# Designing a nanobody against a bacterial HEPN domain-containing protein

The target is a bacterial HEPN domain-containing protein: MDLNDLQNKGFIKPFKASTSQIRDRLNLAKRDIKTAKRLLGSDTDWAFSIAYNAVLQAARALMFAKGYRPATGEGQHIAAVRFAEVILGKELGDEIYIFDKMRSKRHRIIYDVSGSVSSQETKSAFEFAVRFVEIVEKNLSAE

The starting nanobody, numbered sequentially along its chain: DVQLQASGGGSVQAGGSLRLSCVASQNVSDFTYMGWYRQVPGSQRERVALIYGDNIPYAGSVEGRFTISRDNAKNSIYLQMNNLKPEDSAVYYCRAFSLRVYWGQGTQVTVSS

Computed backbone of the complex, before any changes:
């Protein structure tokens, strides 16, 4: 699967982002990491959701940097996972798997059951978010 | 600081079994994820199995033959490898993540026809 496949399947479309748009997405991700860190001991569902949002914003920064955006609003989260898989998945398959599992867990938290995230799950989500943002920053700096 | 020690490799005939162990210097329940990778000379490391919470994905080539497990009391993860094939010959590495990635030293598995 490559970027042409993702575009043909309707996940992504071409988009020329400015340098500031890319930087703003990364800055949002870093802000969300700081917020998630403050909440680790006090509001686990909220901390998890914010950690997930940091991962999503970093994946969107990656998408913008490669000249794409999500093709539809409804599929934006899945498009981010699929895009990250194409760009990073050869080396970072575990990270892509975890990103997708966080997406599914966050969806359940919002729509199904509150109070379902343990302190351990929240700590894990925060640690992963820190790593994923670093992965994206390194990828963008290598260009 | 965090140390991972992999062991249990060796030589076996095709159809045989081996059990790999990876002992961590901290509680294995504290890692966000742990898993096993393998590498054949001249190739990239291949993911074999992963533990992430209740999620335990396997590479398709080993599904049904290999089982990853965790023993919190011994700070260890294991890879039970059954019905081994010559293409399973590789250096096997354990991997863990908590804020950063840690790798164990490799353990050689050699499967003879």
């Amino acid at each position: 699967m490559d970027l042409n496949d993702l575009q043909n399947k309707g996940f992504i479309k071409p988009f020329k982002a400015s340098t500031s748009q890319i930087r703003d997405r990364l800055n949002l991700a870093k802000r969300d990491i700081k917020t998630a860190k403050r909440l680790l001991g006090s509001d686990t569902d909220w901390a998890f959701s914010i950690a997930y949002n940091a991962v999503l914003q970093a994946a969107r920064a990656l998408m913008f940097a490669k000249g794409y955006r999500p093709a539809t609003g409804e599929g934006q989260h899945i498009a981010a996972v699929r895009f990250a898989e194409v760009i990073l998945g050869k080396e970072l398959g575990d990270e892509i798997y975890i990103f997708d599992k966080m997406r599914s867990k966050r969806h359940r938290i919002i729509y199904d059951v509150s109070g379902s995230v343990s302190s351990q799950e929240t700590k894990s989500a925060f640690e992963f978010a820190v790593r994923f943002v670093e992965i994206v920053e390194k990828n963008l700096s290598a260009e | 600081d965090v140390q991972l020690q992999a062991s249990g490799g060796g030589s076996v005939q095709a159809g045989g079994s081996l059990r790999l162990s990876c002992v961590a210097s901290q509680n294995v329940s504290d890692f966000t994820y742990m898993g096993w990778y393998r590498q054949v000379p001249g190739s990239q490391r291949e993911r074999v199995a992963l533990i992430y919470g209740d999620n335990i994905p396997y590479a398709g080539s080993v599904e049904g033959r290999f089982t990853i497990s965790r023993d919190n009391a011994k700070n260890s993860i294991y890879l039970q490898m059954n019905n081994l094939k010559p293409e399973d010959s590789a250096v096997y590495y354990c991997r863990a993540f908590s804020l950063r990635v840690y790798w164990g030293q490799g353990t050689q598995v050699t499967v003879s026809s």

Every structure and effect here is computed rather than measured, with outcomes judged from the predicted interface.

## CDR1 and the neighboring loops

The first round changes the binder's serine 29 to threonine and tyrosine 33 to phenylalanine. Ser29's backbone hydrogen-bonds to target Gln120, while Tyr33 hydrogen-bonds to target Glu95 and rests against Ile98. Is the variant predicted to bind more tightly or more loosely?

Far more loosely, with no reliable pose. Losing the tyrosine hydroxyl may matter, though either replacement could be responsible.

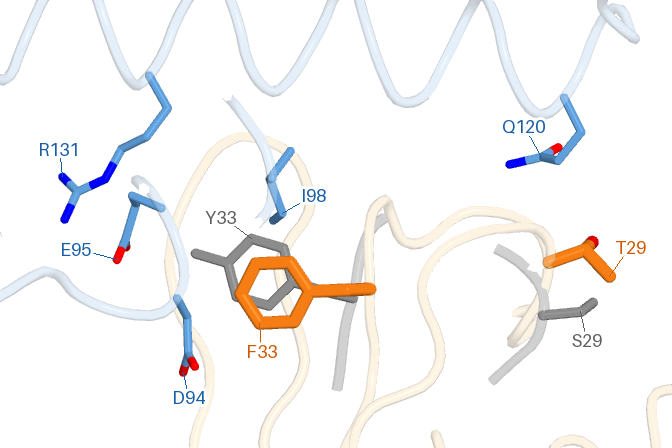
Serine 29 to threonine and tyrosine 33 to phenylalanine (old side chains gray, new orange), with target Glu95, Ile98 and Gln120 in blue. Dashes in these pictures mark polar contacts in a single prediction; the text counts only contacts that most of the models share.

Next come threonine 32 to serine and glycine 53 to leucine. Thr32 touches target Ser124 and hydrogen-bonds to Glu127; Gly53 has no steady partner. How is predicted binding affected?

Positively, so this becomes the parent, the design that later replacements build on. Ser32 keeps both contacts and Leu53 reaches target Gln120 and Glu121, although binder Tyr52 and Asn55 leave target Lys101. Leucine plausibly covers surface that glycine cannot.

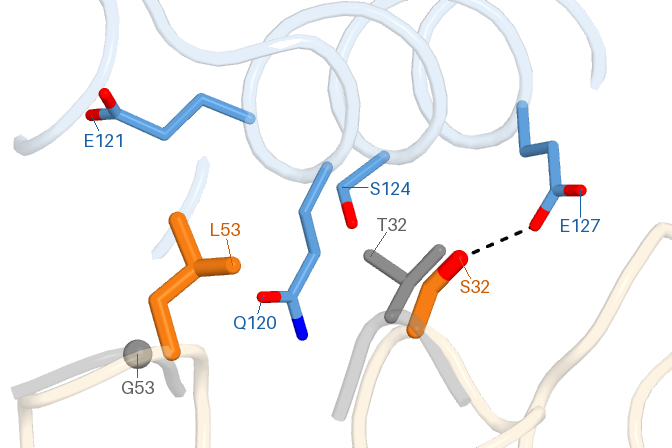
Threonine 32 to serine and glycine 53 to leucine, with target Gln120, Glu121, Ser124 and Glu127.

Consider tyrosine 33 to glutamate with serine 98 to alanine. Tyr33 now hydrogen-bonds to target Glu95 and Arg131, while Ser98 grazes target Glu127. Is modelled binding stronger or weaker?

Weaker. Glu33 forms a salt bridge with target Arg131 but loses the bond to Glu95, whose negative charge probably repels it. Ala98 remains marginal.

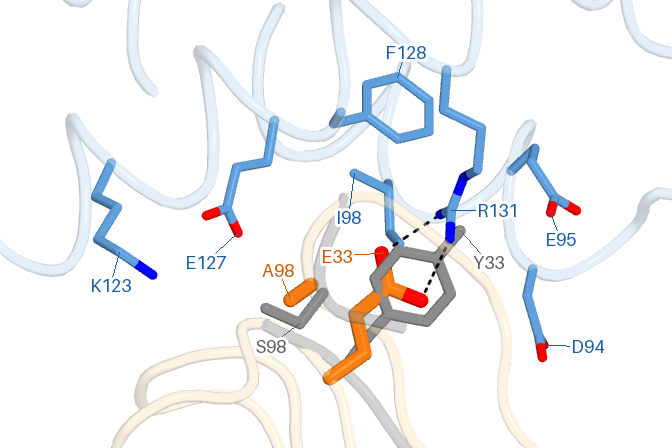
Tyrosine 33 to glutamate and serine 98 to alanine, with target Glu95, Glu127 and Arg131.

This round pairs serine 32 to lysine with phenylalanine 97 to asparagine. Ser32 meets target Ser124 and Glu127; Phe97 lies against target Glu127 and Arg131. Would this help or hurt the predicted interaction?

It hurts badly, leaving the binder's placement uncertain. Lysine may be too long, and asparagine gives up a broad aromatic face.

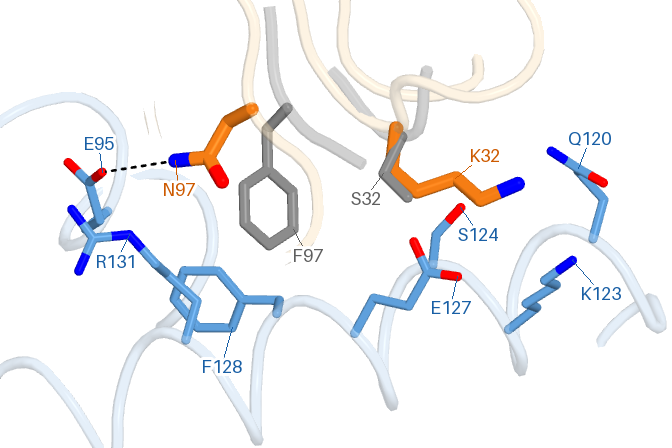
Serine 32 to lysine and phenylalanine 97 to asparagine, with target Ser124, Glu127 and Arg131.

## Around target Tyr97 and Glu127

Take proline 57 to valine and leucine 99 to valine. The old residues touch target Tyr97 and Glu127, respectively. Does the pair do anything to computed binding?

Yes, it weakens it greatly. No dependable complex emerges, so contacts cannot explain why.

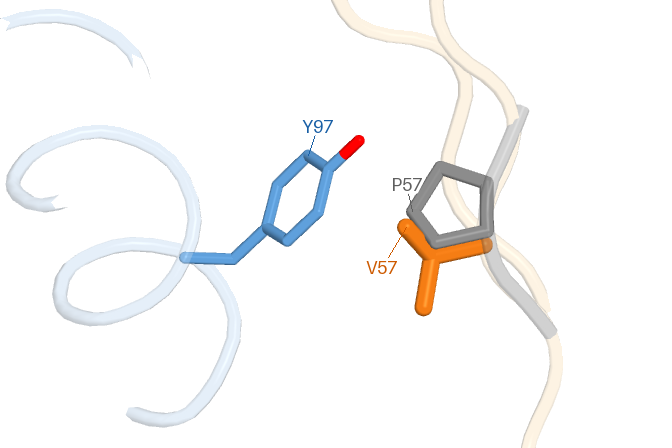
Proline 57 to valine, with target Tyr97.

Now try serine 32 to arginine and tyrosine 52 to asparagine. Ser32 sits against target Ser124, and Tyr52 against target Ile98. Relative to the parent, is predicted binding tighter or looser?

Much looser, without a settled pose. Crowding by arginine and loss of the ring covering the hydrophobic isoleucine are both plausible causes.

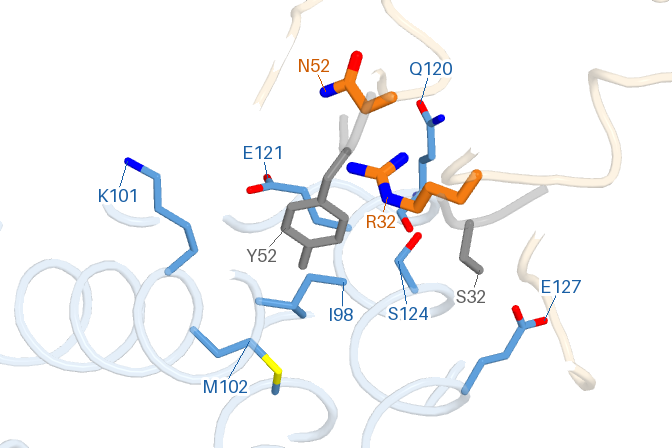
Serine 32 to arginine and tyrosine 52 to asparagine, overlaid on the parent's pose, with target Ile98 and Ser124.

The next replacements are aspartate 30 to tyrosine and leucine 99 to valine. Asp30 brushes target Lys123, and Leu99 contacts target Glu127. How is modelled binding affected?

It isn't, really, and the parent stays. Tyr30 hydrogen-bonds to target Lys123 through its backbone, and Val99 touches target Glu127 and Val130. Binder Tyr33 trades its bond to target Glu95 for one to Ser124's backbone. Valine seems tolerable at 99, casting suspicion on the earlier valine at 57.

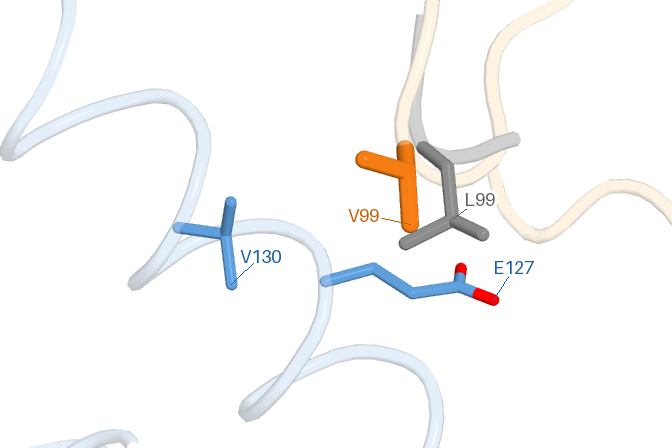
Leucine 99 to valine, with target Glu127 and Val130.

Leucine 99 to valine returns, beside target Glu127, now with leucine 50 to valine. Leu50 nestles against target Asp94 and Tyr97. Which word fits the predicted binding, stronger or weaker?

Weaker by far, with no convincing arrangement. Since valine at 99 is tolerated in the previous round, the shortened reach at 50 is the likelier cause.

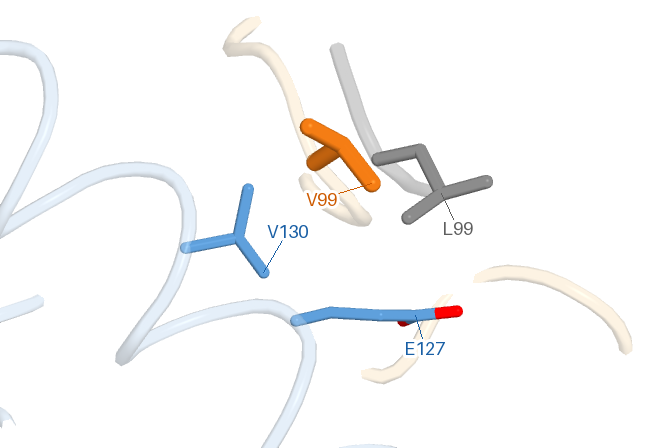
Leucine 99 to valine, shown with target Glu127 and Val130.

Another round combines asparagine 55 to arginine with leucine 99 to alanine. Asn55 leans on target Tyr97, and Leu99 on target Glu127. Would the pair help or hurt in the model?

It hurts severely, and no trustworthy pose remains. Arginine may be repelled by target Lys101 and Arg108, while alanine offers little contact surface.

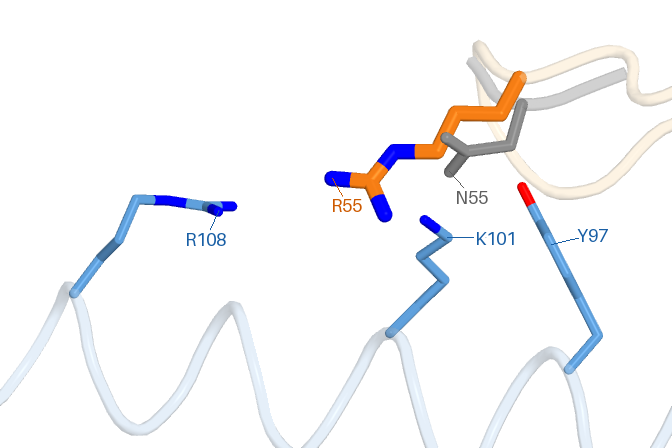
Asparagine 55 to arginine, with target Tyr97, Lys101 and Arg108.

Serine 32 to threonine restores the starting residue, accompanied by serine 98 to glycine. Ser32 contacts target Ser124 and Glu127; Ser98 only skims the latter. Does predicted binding change at all?

Yes, it weakens. Thr32 keeps its partners and Gly98 stays peripheral, but binder Arg47 and Leu50 lose packing against target Asp94, as does Phe97 against target Glu127. The extra methyl or a floppier CDR3 may reseat the binder.

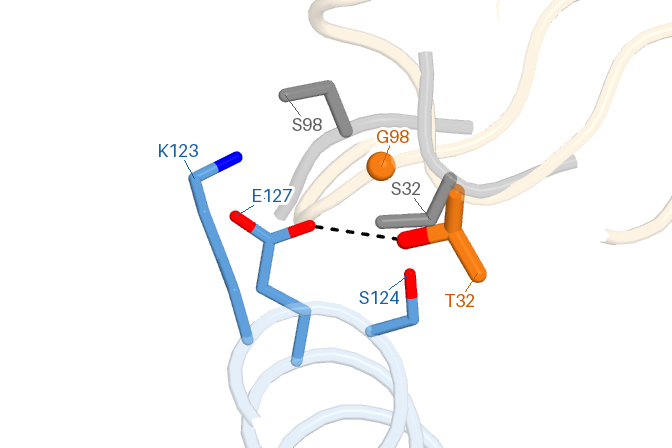
Serine 32 to threonine and serine 98 to glycine, with target Lys123, Ser124 and Glu127.

## The target's acidic pair and nearby helical surface

Consider tyrosine 52 to serine and arginine 95 to alanine. Tyr52 covers target Ile98, while Arg95 forms salt bridges with target Asp94 and Glu95, close to the like-charged Arg131. Is the computed hold tighter or looser?

Far looser, with no well-defined complex. Losing the bridges and the ring probably outweighs any relief from repulsion.

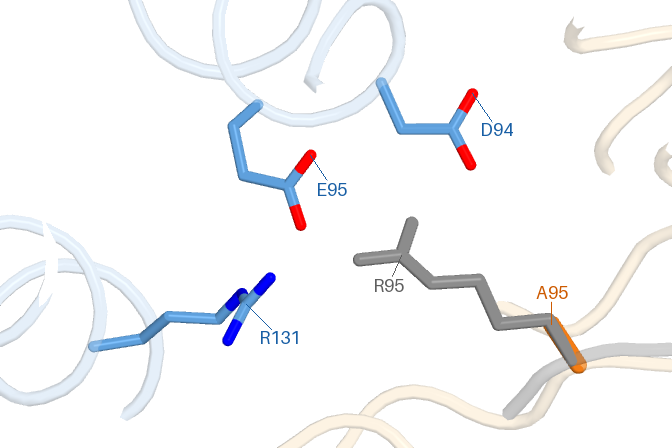
Arginine 95 to alanine, overlaid on the parent's pose, with target Asp94, Glu95 and Arg131.

Next are leucine 53 to valine and serine 98 to asparagine. Leu53 spans target Gln120 and Glu121; Ser98 scarcely reaches target Glu127. How does predicted binding respond?

Negatively. Val53 retains only target Glu121, and Asn98 adds no partner. Shorter reach at 53 may explain the decline, despite contacts gained elsewhere.

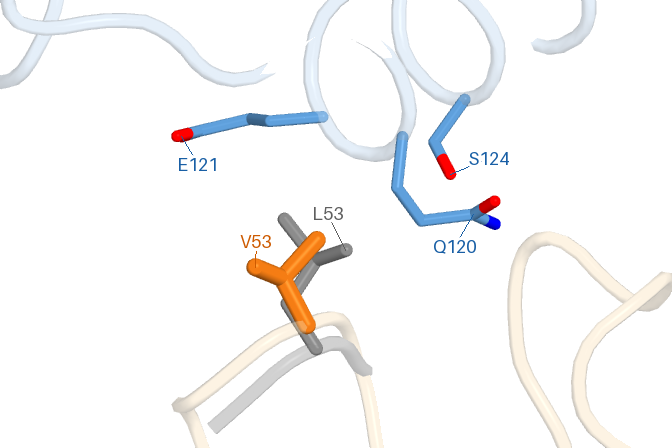
Leucine 53 to valine, with target Gln120, Glu121 and Ser124.

This round joins serine 32 to arginine with arginine 95 to tyrosine. Ser32 hydrogen-bonds to target Glu127, and Arg95 pairs with target Asp94 and Glu95. Is binding expected to be stronger or weaker?

Much weaker, and the binder cannot be placed reliably. Added bulk at 32 and lost charge at 95 could each contribute.

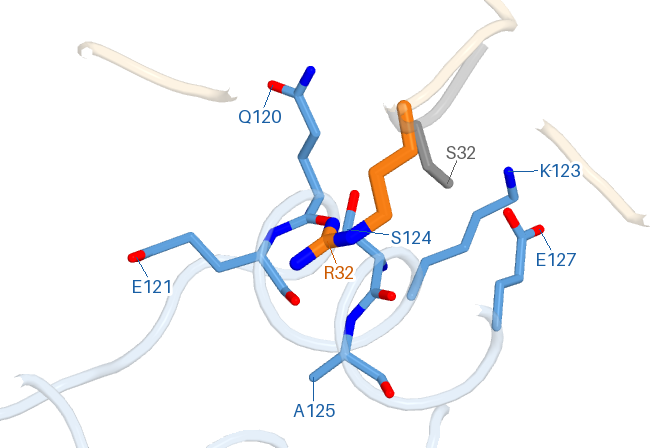
Serine 32 to arginine, overlaid on the parent's pose, with target Ser124 and Glu127.

Take tyrosine 33 to leucine and valine 101 to tyrosine. Tyr33 engages target Glu95, Ile98 and Arg131, the last of which Val101 also touches. Would this help or hurt modelled binding?

It hurts. Leu33 keeps target Ile98, but its side chain cannot hydrogen-bond. Tyr101 bonds to target Glu95, while binder Arg95 loses its salt bridge there, apparently a poor exchange.

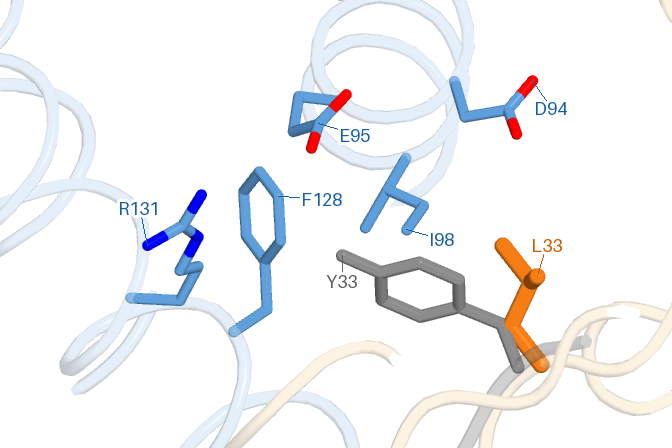
Tyrosine 33 to leucine, with target Glu95, Ile98 and Arg131.

Now come serine 32 to tyrosine and leucine 53 to threonine. Ser32 adjoins target Ser124 and Glu127, and Leu53 meets target Gln120 and Glu121. Is there any effect on predicted binding?

Yes, a large weakening, with no credible pose. Tyrosine may overfill position 32, as suspected for lysine and arginine, though threonine also shortens position 53.

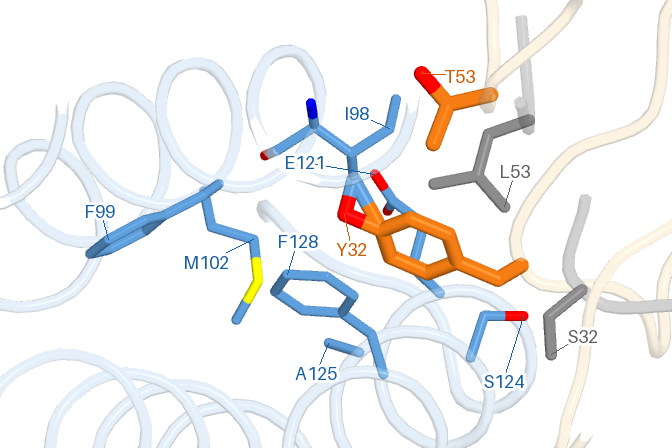
Serine 32 to tyrosine and leucine 53 to threonine, with target Glu121, Ser124 and Ala125.

## CDR2 and its surroundings

Try leucine 50 to tyrosine with phenylalanine 97 to glutamate. Leu50 contacts target Asp94 and Tyr97; Phe97 covers target Glu127 and Arg131. Is the variant a tighter or looser predicted binder?

Far looser, its orientation unresolved. Tyrosine may not fit leucine's space, and glutamate may repel target Glu127.

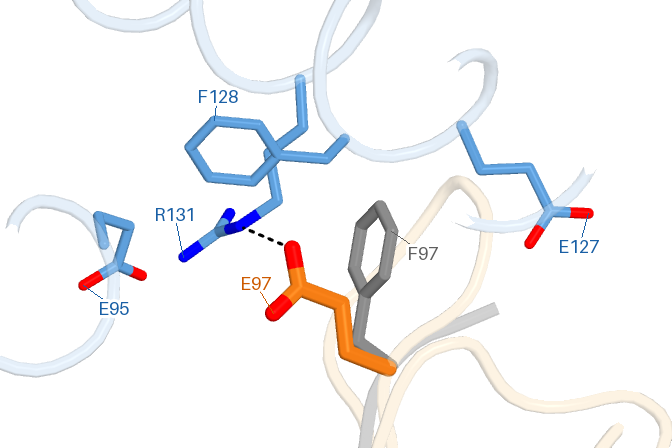
Phenylalanine 97 to glutamate, with target Glu95, Glu127 and Arg131.

Consider tyrosine 52 to tryptophan and asparagine 55 to tyrosine. The old residues rest on target Ile98 and Tyr97, respectively. How is computed binding affected?

Positively, making this the parent. Both rings keep those partners and add target Lys101, and Trp52 hydrogen-bonds to target Ser124. Aromatic packing along lysine's hydrocarbon stem may outweigh the salt bridge lost between binder Arg47 and target Asp94.

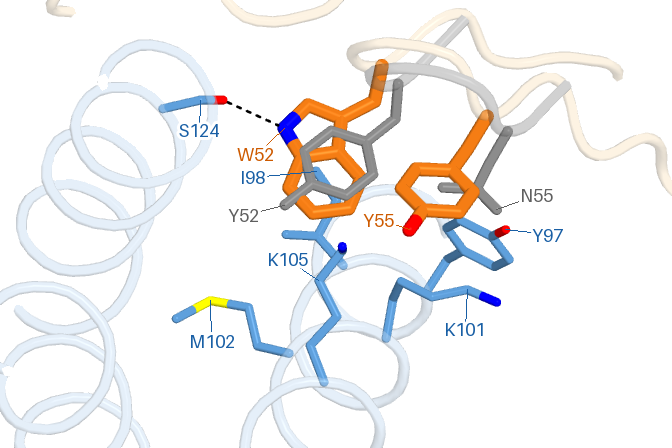
Tyrosine 52 to tryptophan and asparagine 55 to tyrosine, with target Tyr97, Ile98, Lys101 and Ser124.

Next come aspartate 54 to glutamate and proline 57 to tryptophan. Asp54 has no consistent contact, while Pro57 touches target Tyr97. Is predicted binding stronger or weaker?

Stronger, and both replacements are kept. Glu54 forms salt bridges with target Lys105 and Arg108 despite nearby Glu121, probably helped by its extra length. Trp57 stays on target Tyr97. The pose also shifts, with binder Ser32 exchanging its hydrogen bond to target Glu127 for bonds to Ser124. Neither replacement can take sole credit.

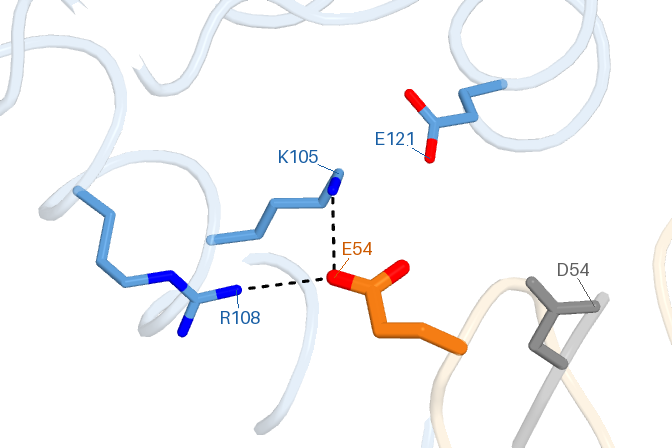
Aspartate 54 to glutamate, with target Lys105, Arg108 and Glu121.

## The whole interface

That design is the best overall, predicted to bind far better than the start: DVQLQASGGGSVQAGGSLRLSCVASQNVSDFSYMGWYRQVPGSQRERVALIWLEYIWYAGSVEGRFTISRDNAKNSIYLQMNNLKPEDSAVYYCRAFSLRVYWGQGTQVTVSS

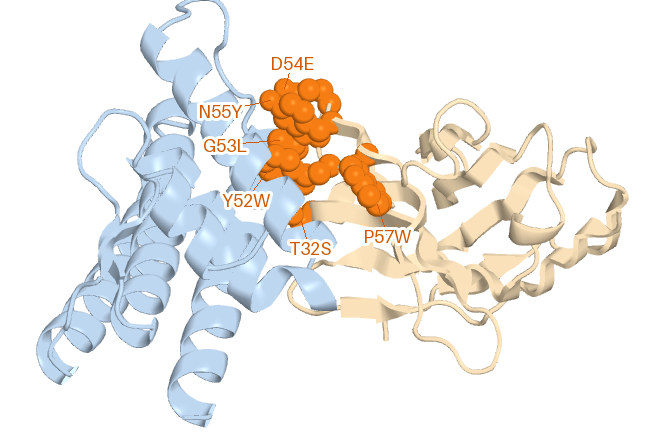
The final complex, with the target pale blue, the binder pale orange and changed side chains as orange spheres.

The predictions favor a broad hydrophobic and aromatic CDR2 face, with binder Leu50, Trp52, Tyr55 and Trp57 covering target Tyr97, Ile98 and Lys101, and Leu53 reaching target Lys105 and Glu121. Complementary charges flank it: binder Arg47 and Arg95 meet the target's Asp94–Glu95 patch, while Glu54 meets target Lys105 and Arg108.

They also favor a small hydroxyl-bearing residue at binder position 32, hydrogen-bonding tyrosines at 33 and 37, and phenylalanine at 97. They argue against bulk at 32, shorter side chains at 50, 52 or 53, arginine at 55, valine at 57, and giving up Tyr33, Arg95 or Phe97. Because every round pairs its replacements, these single-position preferences remain inferences.